# Mutating a minibinder against a response regulator domain

The target is a response regulatory domain-containing protein from the Pseudomonadaceae.

Target sequence: MKPLLRILHVEDVPSIQVVTRIALEKLGGFEVLSCASAQEALQQAPVFKPDMILLDVMLPQISGIELLRQLASLIDLQQTPVVLLTGQPDDPADPEELQRLGVRKLLHKPFDPLQLATKLNEIWNAEHE

The site is a largely hydrophobic surface formed by two helical segments and a loop. The binder is an 80-residue minibinder with two main helices.

Starting binder sequence: SAANRPPPGTPAGRAQARRDRRMRAQIRPLFRRMLAAQKLQPRFEELMRLGIGPREAARQKTAVLAYQDRIVPRLLELDQ

Backbone model:
Amino acid sequence: MKPLLRILHVEDVPSIQVVTRIALEKLGGFEVLSCASAQEALQQAPVFKPDMILLDVMLPQISGIELLRQLASLIDLQQTPVVLLTGQPDDPADPEELQRLGVRKLLHKPFDPLQLATKLNEIWNAEHE
Amino acid sequence: SAANRPPPGTPAGRAQARRDRRMRAQIRPLFRRMLAAQKLQPRFEELMRLGIGPREAARQKTAVLAYQDRIVPRLLELDQ
Repeated sequence: MKPLLRILHVEDVPSIQVVTRIALEKLGGFEVLSCASAQEALQQAPVFKPDMILLDVMLPQISGIELLRQLASLIDLQQTPVVLLTGQPDDPADPEELQRLGVRKLLHKPFDPLQLATKLNEIWNAEHE
Repeated sequence: SAANRPPPGTPAGRAQARRDRRMRAQIRPLFRRMLAAQKLQPRFEELMRLGIGPREAARQKTAVLAYQDRIVPRLLELDQ
């Protein structure tokens, strides 16, 4: 069983990005790469080779769903669990597409960064049993 | 617990638990200060997109973003 270590975090709001990264690094012991845009995430994901992607649905220019569609040609999303952050009650895409894009959990805003490391480990452990 | 952390029942594990508690106490008030921004920013963006009081919504969004920017240095002090 491989432990969760490398998290790609895509979030454009600076205060949310920084508090989330610090909580994941200091309380979770993860290695976090934070990207402020979809373009940065597309450039960094193949090099960083994340274990898990934590991704805001609402990004500037393109949605987090469209980012995942583009990432699918660059990394293996079926082996890279995706956790989406959303402020809307409705699913951001068809459930079957979300599953094909590697999405394993929707977390609704507002979320508590102090509990996030535990939640991400739970999601990871469920994927790897 | 995270993969690279000492076992909870050991002296190193207890020291880690004390550090975690102190870190949570430092992050919690900063998170509470930004919580409103997590809830309000999408609402201001929606109002501007719909043309409902867009000038006032833009002003309020700018004020929220400026407030968020002020807490980032405080968060980064925790980064060391």

One side of the site runs along the target helix from S15 to L27, presenting the nonpolar I16, V18, V19, I22, A23 and L27 beside the charged R21, E25 and K26. The other side comprises target P110 to L114. In the starting model, binder helix 1 touches both sides, helix 2 lies along target P14 to K26, and the N-terminal loop reaches target K26 and L27.

All structures and effects on binding described here are computed, being judged from predicted complexes rather than measured. Each trial mutates the working design, meaning the best design so far, and is compared with it.

## Trial 1: R24W and Q38P

After R24W and Q38P, the predicted affinity for the target is far lower. Binder R24 originally rests on target L27 and L114, while binder Q38 touches target I16 and P110 and hydrogen-bonds to the backbone of F111. The variant cannot be placed reliably on the target. Proline cannot make that hydrogen bond and may distort helix 1, and tryptophan may be too bulky, but the trial does not separate these effects.

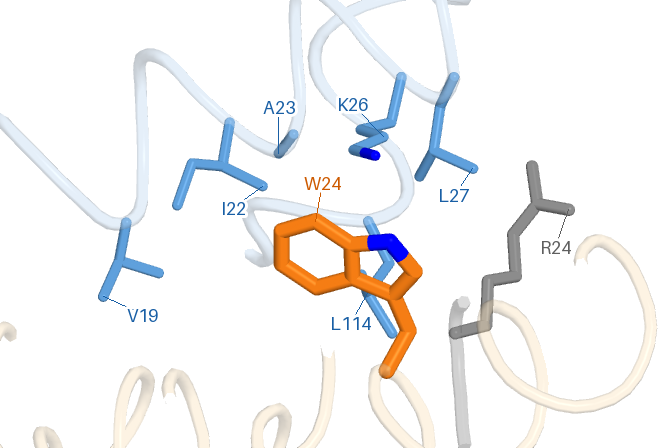
Binder R24W near target K26, L27 and L114, with the old side chain in gray, the new one in orange and target residues in blue. Throughout, dashed lines are the polar contacts of just the one model drawn; the text counts only contacts that most of the models share.

## Trial 2: R5N

The loop mutation R5N is predicted to weaken binding. Binder R5 hydrogen-bonds to the backbone of target K26 and L27, and with asparagine the binding mode becomes uncertain. The shorter side chain plausibly falls short of that backbone. The starting sequence remains the working design.

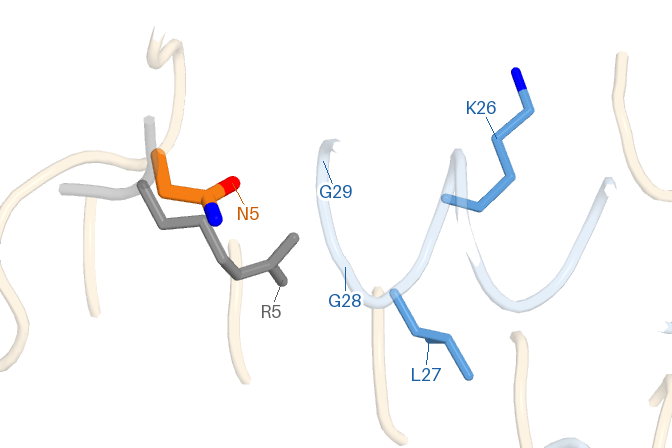
Binder R5N, overlaid on the earlier pose, beside target K26, L27, G28 and G29.

## Trial 3: T10S, F31L and Q38L

Modelling suggests that, with T10S, F31L and Q38L, the binder gains affinity. Binder F31 lies against target F111, D112 and P113, whereas L31 touches A23, L27, P113 and L114, spanning both sides of the site. Binder L38 keeps the contact with target I16 but gives up P110 and the hydrogen bond to F111. Binder position 10, in a loop, has no stable contact in either form.

The whole binder also shifts. Its I27 moves off target L114 and gains I22 and K26, its R32 reaches target L114, and its D20 and M23 leave target L27. The smaller leucine at position 31 may let helix 1 settle more snugly, although no single mutation can be credited. All three are carried forward.

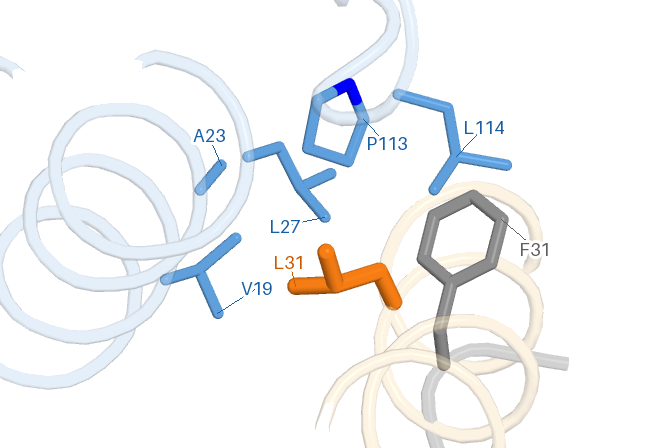
Binder F31L among target A23, L27, P113 and L114, with the old binder overlaid on the new pose.

## Trial 4: M23W, V72Y and L76Y

Together, M23W, V72Y and L76Y render the modelled binder far less sticky toward the target. In the working design, binder M23 on helix 1 meets target K26. On helix 2, V72 meets target S15 and V18, and L76 also meets V18. No dependable complex emerges for the variant, perhaps because three large rings hold the helices away from a surface that aliphatic side chains already reach.

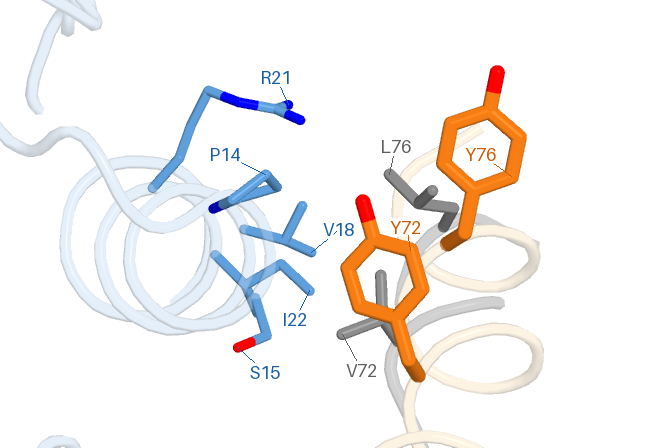
Binder V72Y and L76Y beside target S15, V18, R21 and I22.

## Trial 5: R24Y

For the R24Y variant, we would expect binding to be much weaker than the working design's. Binder R24, in helix 1, now hydrogen-bonds to the backbone of target K26 and leans on L27. Replacing it alone leaves the binder without a well-defined placement. Arginine offers a flexible stem for packing and a tip that donates hydrogen bonds, a geometry that a rigid ring probably cannot reproduce.

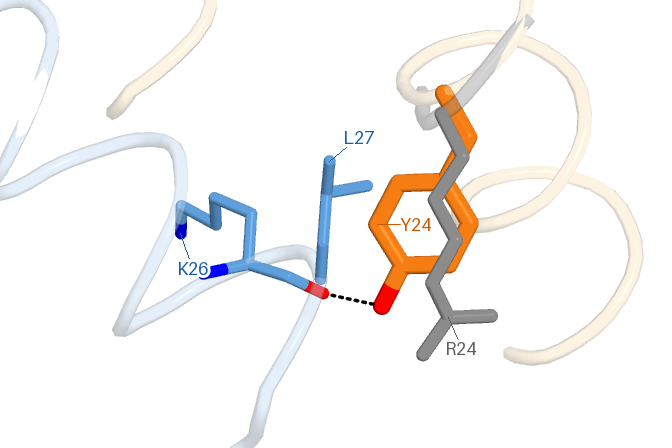
Binder R24Y next to target K26 and L27.

## Trial 6: R28Y and L76Y

After R28Y and L76Y, the computed affinity is much lower. Binder R28 in helix 1 covers target L27 and L114, and binder L76 covers target V18, but the variant's contacts are too uncertain to read. Both trials containing L76Y fare badly, which casts suspicion on it without clearing R28Y.

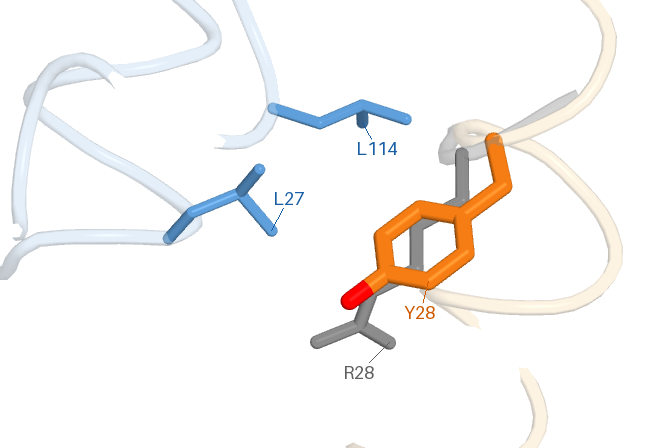
Binder R28Y beside target L27 and L114.

## Trial 7: L76M

On helix 2, L76M is predicted to weaken binding sharply. Leucine sits against target V18, and with methionine the binder no longer docks convincingly. The branched shape of leucine may suit this spot better than a longer, more flexible chain, but the contact alone does not explain so large an effect.

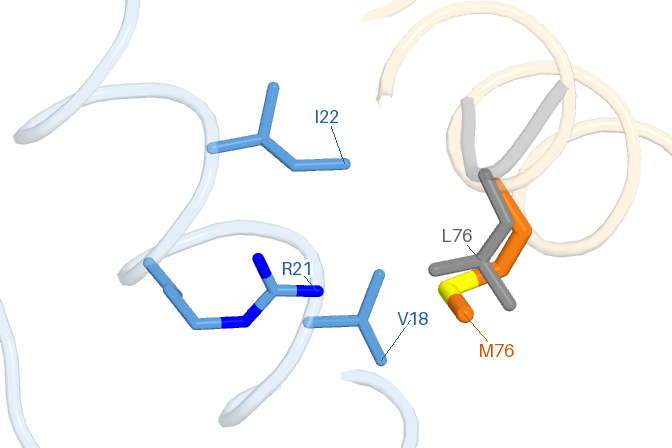
Binder L76M near target V18, R21 and I22.

## Trial 8: R32V, L35T and K39A

Modelling suggests that, upon R32V, L35T and K39A, the binder loses much of its affinity. These helix 1 residues line one side of the site, with binder R32 on target L114, L35 on D112 and P113, and K39 on P110. The variant has no trustworthy bound arrangement. Every replacement shortens a side chain, and valine and threonine are also poorer helix formers, so lost reach and a less stable helix are both possible causes.

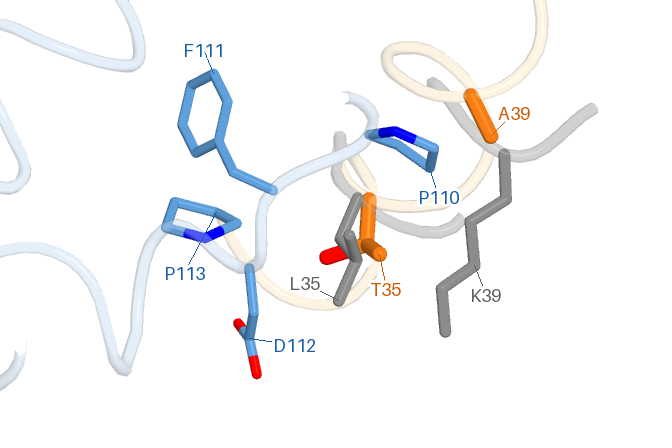
Binder L35T and K39A along target P110, F111, D112 and P113.

## Trial 9: I27Y, M34Y and K39Y

In the prediction, I27Y, M34Y and K39Y make the binder adhere far less well. Beforehand, binder I27 touches target I22 and K26, binder M34 touches target V19, and binder K39 touches target P110. With tyrosines along helix 1, the model cannot settle on a complex. Crowding is a reasonable inference, though it cannot be assigned to one position.

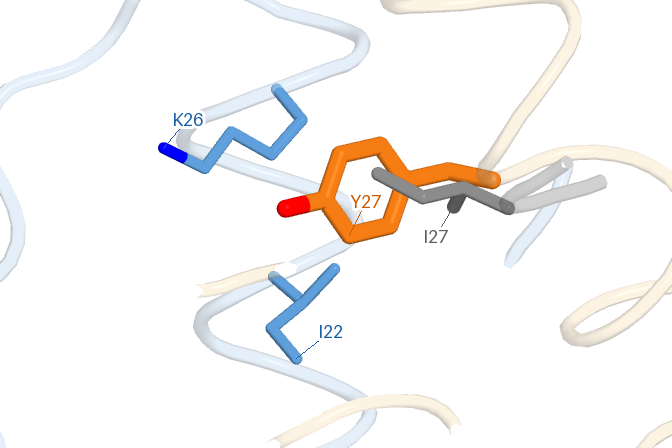
Binder I27Y beside target I22 and K26.

## Trial 10: Q68Y and L75M

For the variant with Q68Y and L75M, we would expect weaker binding than for the working design. On helix 2, Q68 only grazes target S15, whereas Y68 lies against S15, I16 and V19. Binder M75 keeps leucine's contact with target I22 and adds V19.

The binder moves, bringing its L65 onto target V13 and I16 and its D69 into a hydrogen bond with target S15. Meanwhile, binder I27, L31 and L38 lose target I22, A23 and I16, respectively. Helix 2 appears to gain at the expense of helix 1, suggesting that new contacts can be worth less than those they displace. Neither mutation is kept.

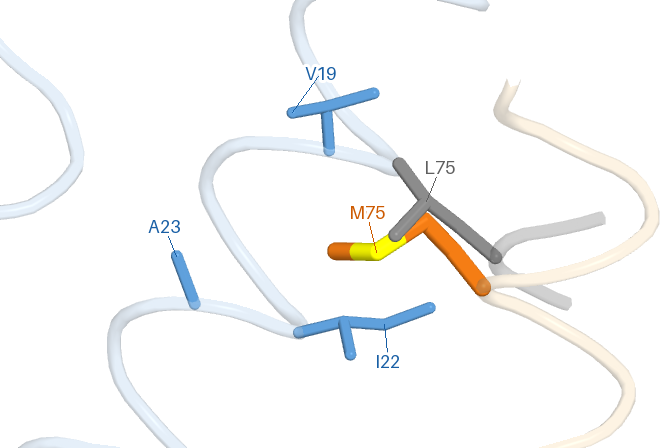
Binder L75M near target V19, I22 and A23.

## Trial 11: R24W and G53S

After R24W and G53S, the predicted affinity falls steeply. Binder R24's grip on target K26 and L27 gives way to an unresolved binding mode, while G53 lies in a binder loop with no lasting target contact. Given the result for R24Y, the loss of arginine is the likelier cause, although an effect of serine on the loop is not excluded.

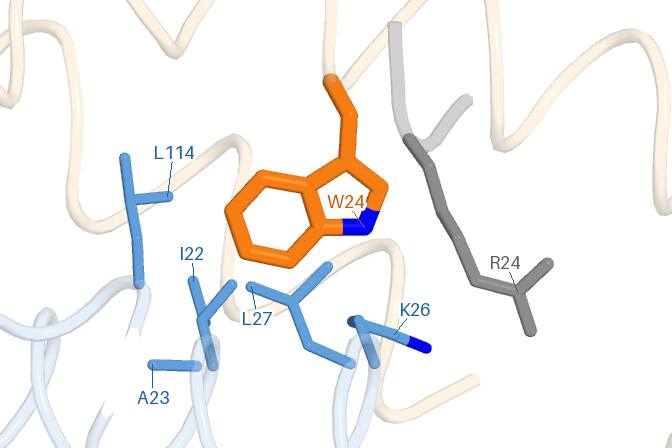
Binder R24W, overlaid on the earlier pose, near target K26, L27 and L114.

## Trial 12: L38P

Within helix 1, L38P is computed to weaken binding greatly. Binder L38 rests on target I16, and the proline variant cannot be positioned with any certainty. Proline lacks the backbone amide hydrogen that a helix needs, so it probably disturbs the neighbouring interface residues as well as removing leucine's contact.

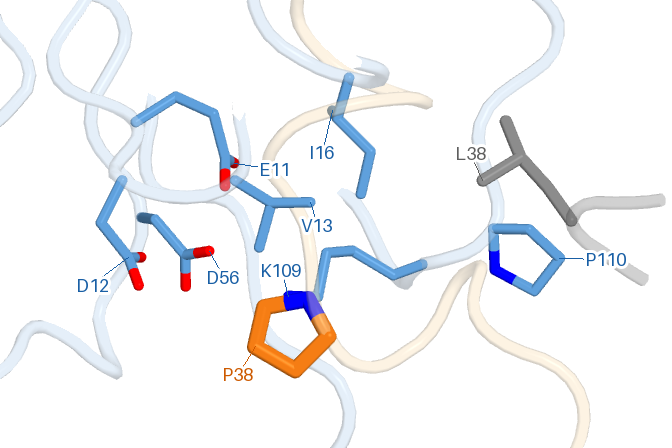
Binder L38P, overlaid on the earlier pose, near target V13, I16, K109 and P110.

## Trial 13: R24W, R32W and L76M

Modelling suggests that R24W, R32W and L76M cost the binder a great deal of affinity. The original residues engage target K26 and L27, L114, and V18, respectively, and the variant yields no credible docking. L76M is already unfavourable alone, as is tyrosine at binder position 24, so little can be learned about R32W.

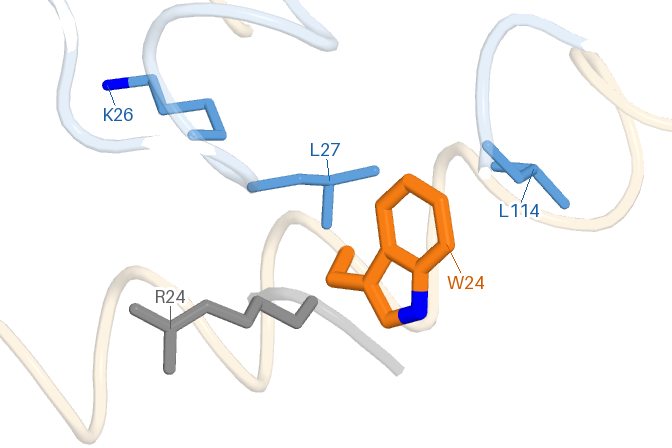
Binder R24W beside target K26, L27 and L114.

## Trial 14: P42V and G53N

P42V and G53N render the modelled binder stickier toward the target. Binder P42, in helix 1, has no persistent contact, but V42 reaches target P110. Binder loop position 53 makes no steady contact before or after. Valine supplies a nonpolar partner for the target's proline ring and restores a backbone amide hydrogen, which may regularise the helix. That is a plausible explanation, but G53N could contribute indirectly. Both mutations enter the working design.

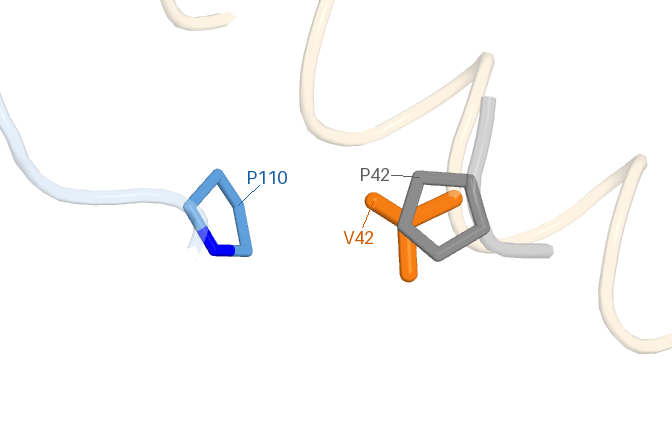
Binder P42V next to target P110.

## Trial 15: L78E

For the L78E variant, we would expect far weaker binding than for the working design. Binder L78, near the end of helix 2, has no regular contact with the target at this stage, yet glutamate leaves the complex ill-defined. The contacts do not explain this. One possibility is that leucine supports the binder's own fold in a way that a charged residue cannot.

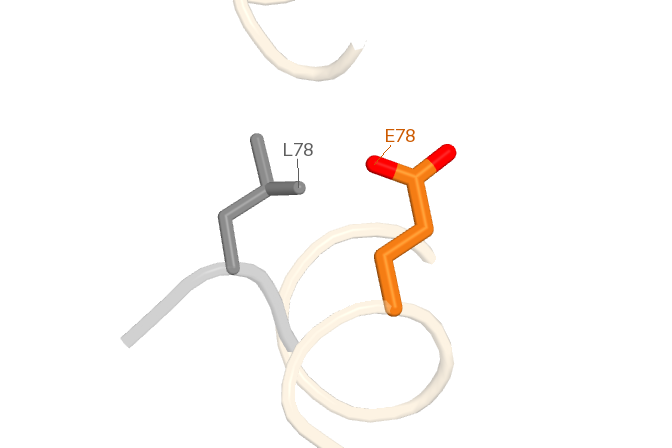
Binder L78E, overlaid on the earlier pose, with no target residue near enough to be drawn.

## Trial 16: L35H

After L35H, the predicted affinity is higher. In helix 1, histidine touches target D112 and P113 just as leucine does, and binder K39 regains contact with target P110. A polar ring may suit this mixed patch, since it can lie against proline while being a more compatible neighbour for aspartate, although no hydrogen bond is seen. The mutation is carried forward.

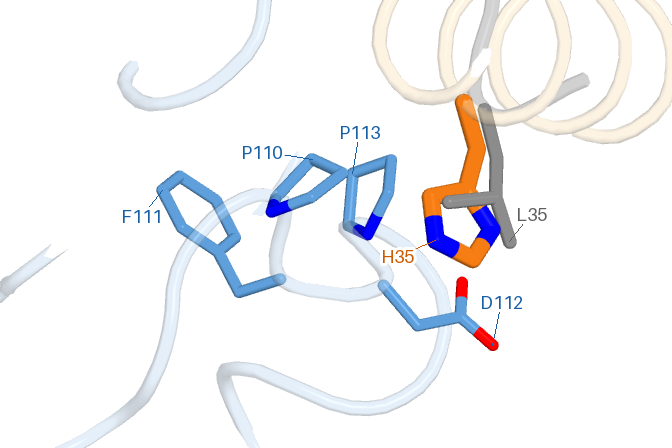
Binder L35H beside target P110, F111, D112 and P113.

## Trial 17: Q68E

At the edge of the interface, Q68E is predicted to weaken binding. Both residues merely brush target S15 from helix 2, and binder D79 gains packing against target K26, so the contacts offer no clear reason. The added negative charge may be unfavourable here. Glutamine is retained.

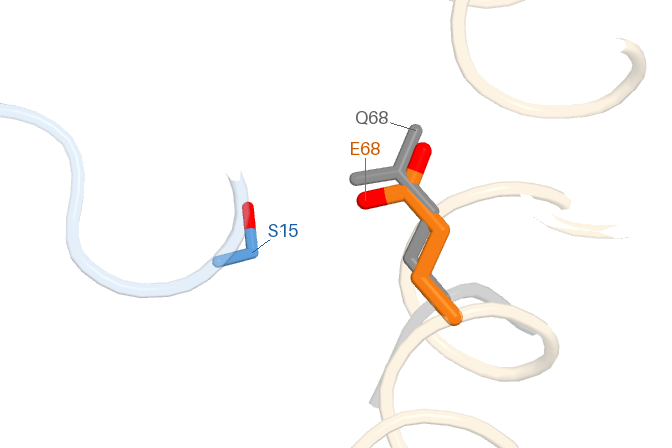
Binder Q68E near target S15.

## Trial 18: R5N and H35L

Modelling suggests that, upon R5N and H35L, the binder loses affinity. Binder loop position 5 now has no stable contact as either residue, and binder L35 meets the same target D112 and P113 as histidine. The result agrees with the preference for histidine isolated in trial 16, though R5N may share in the loss. Neither mutation is adopted.

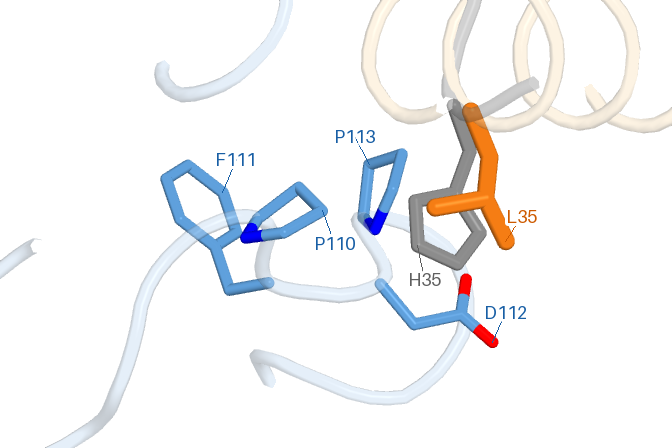
Binder H35L beside target P110, F111, D112 and P113.

## The final design: T10S, F31L, L35H, Q38L, P42V and G53N

The best design overall is that of trial 16, which includes the mutations of trials 3 and 14. It is predicted to bind far better than the starting design, and its interface is modelled with confidence.

Final binder sequence: SAANRPPPGSPAGRAQARRDRRMRAQIRPLLRRMHAALKLQVRFEELMRLGINPREAARQKTAVLAYQDRIVPRLLELDQ

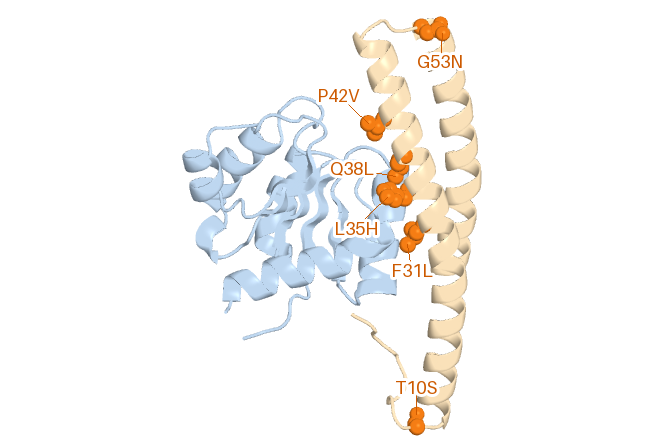
The final complex, with the target in pale blue, the binder in pale orange and the side chains that differ from the start as orange spheres.

## What this target wants from a binder

The predictions favour one helix spanning both sides of the site with moderately sized nonpolar side chains. Binder L31 lies between target A23, P113 and L114, flanked by binder I27 on target I22 and K26, M34 on V19, L38 on I16, and V42 on P110. Beside target D112 and P113, histidine is preferred to leucine at binder position 35. Long, flexible side chains complete this face: binder R24 hydrogen-bonds to the target K26 backbone, while binder M23, R28, R32 and K39 provide packing.

On helix 2, the models favour branched aliphatic residues, with binder V72, L75 and L76 covering target S15, V18 and I22. Binder D79 forms salt bridges with target R21 and K26 despite the nearby E25, although no trial tests an alternative.

The predictions argue against proline at binder position 38, aromatic replacements for R24, methionine at position 76, and glutamate at positions 68 and 78. They also disfavour adding several large rings to the interface at once, shortening binder residues 32, 35 and 39 together, and gaining helix 2 contacts at the cost of those on helix 1.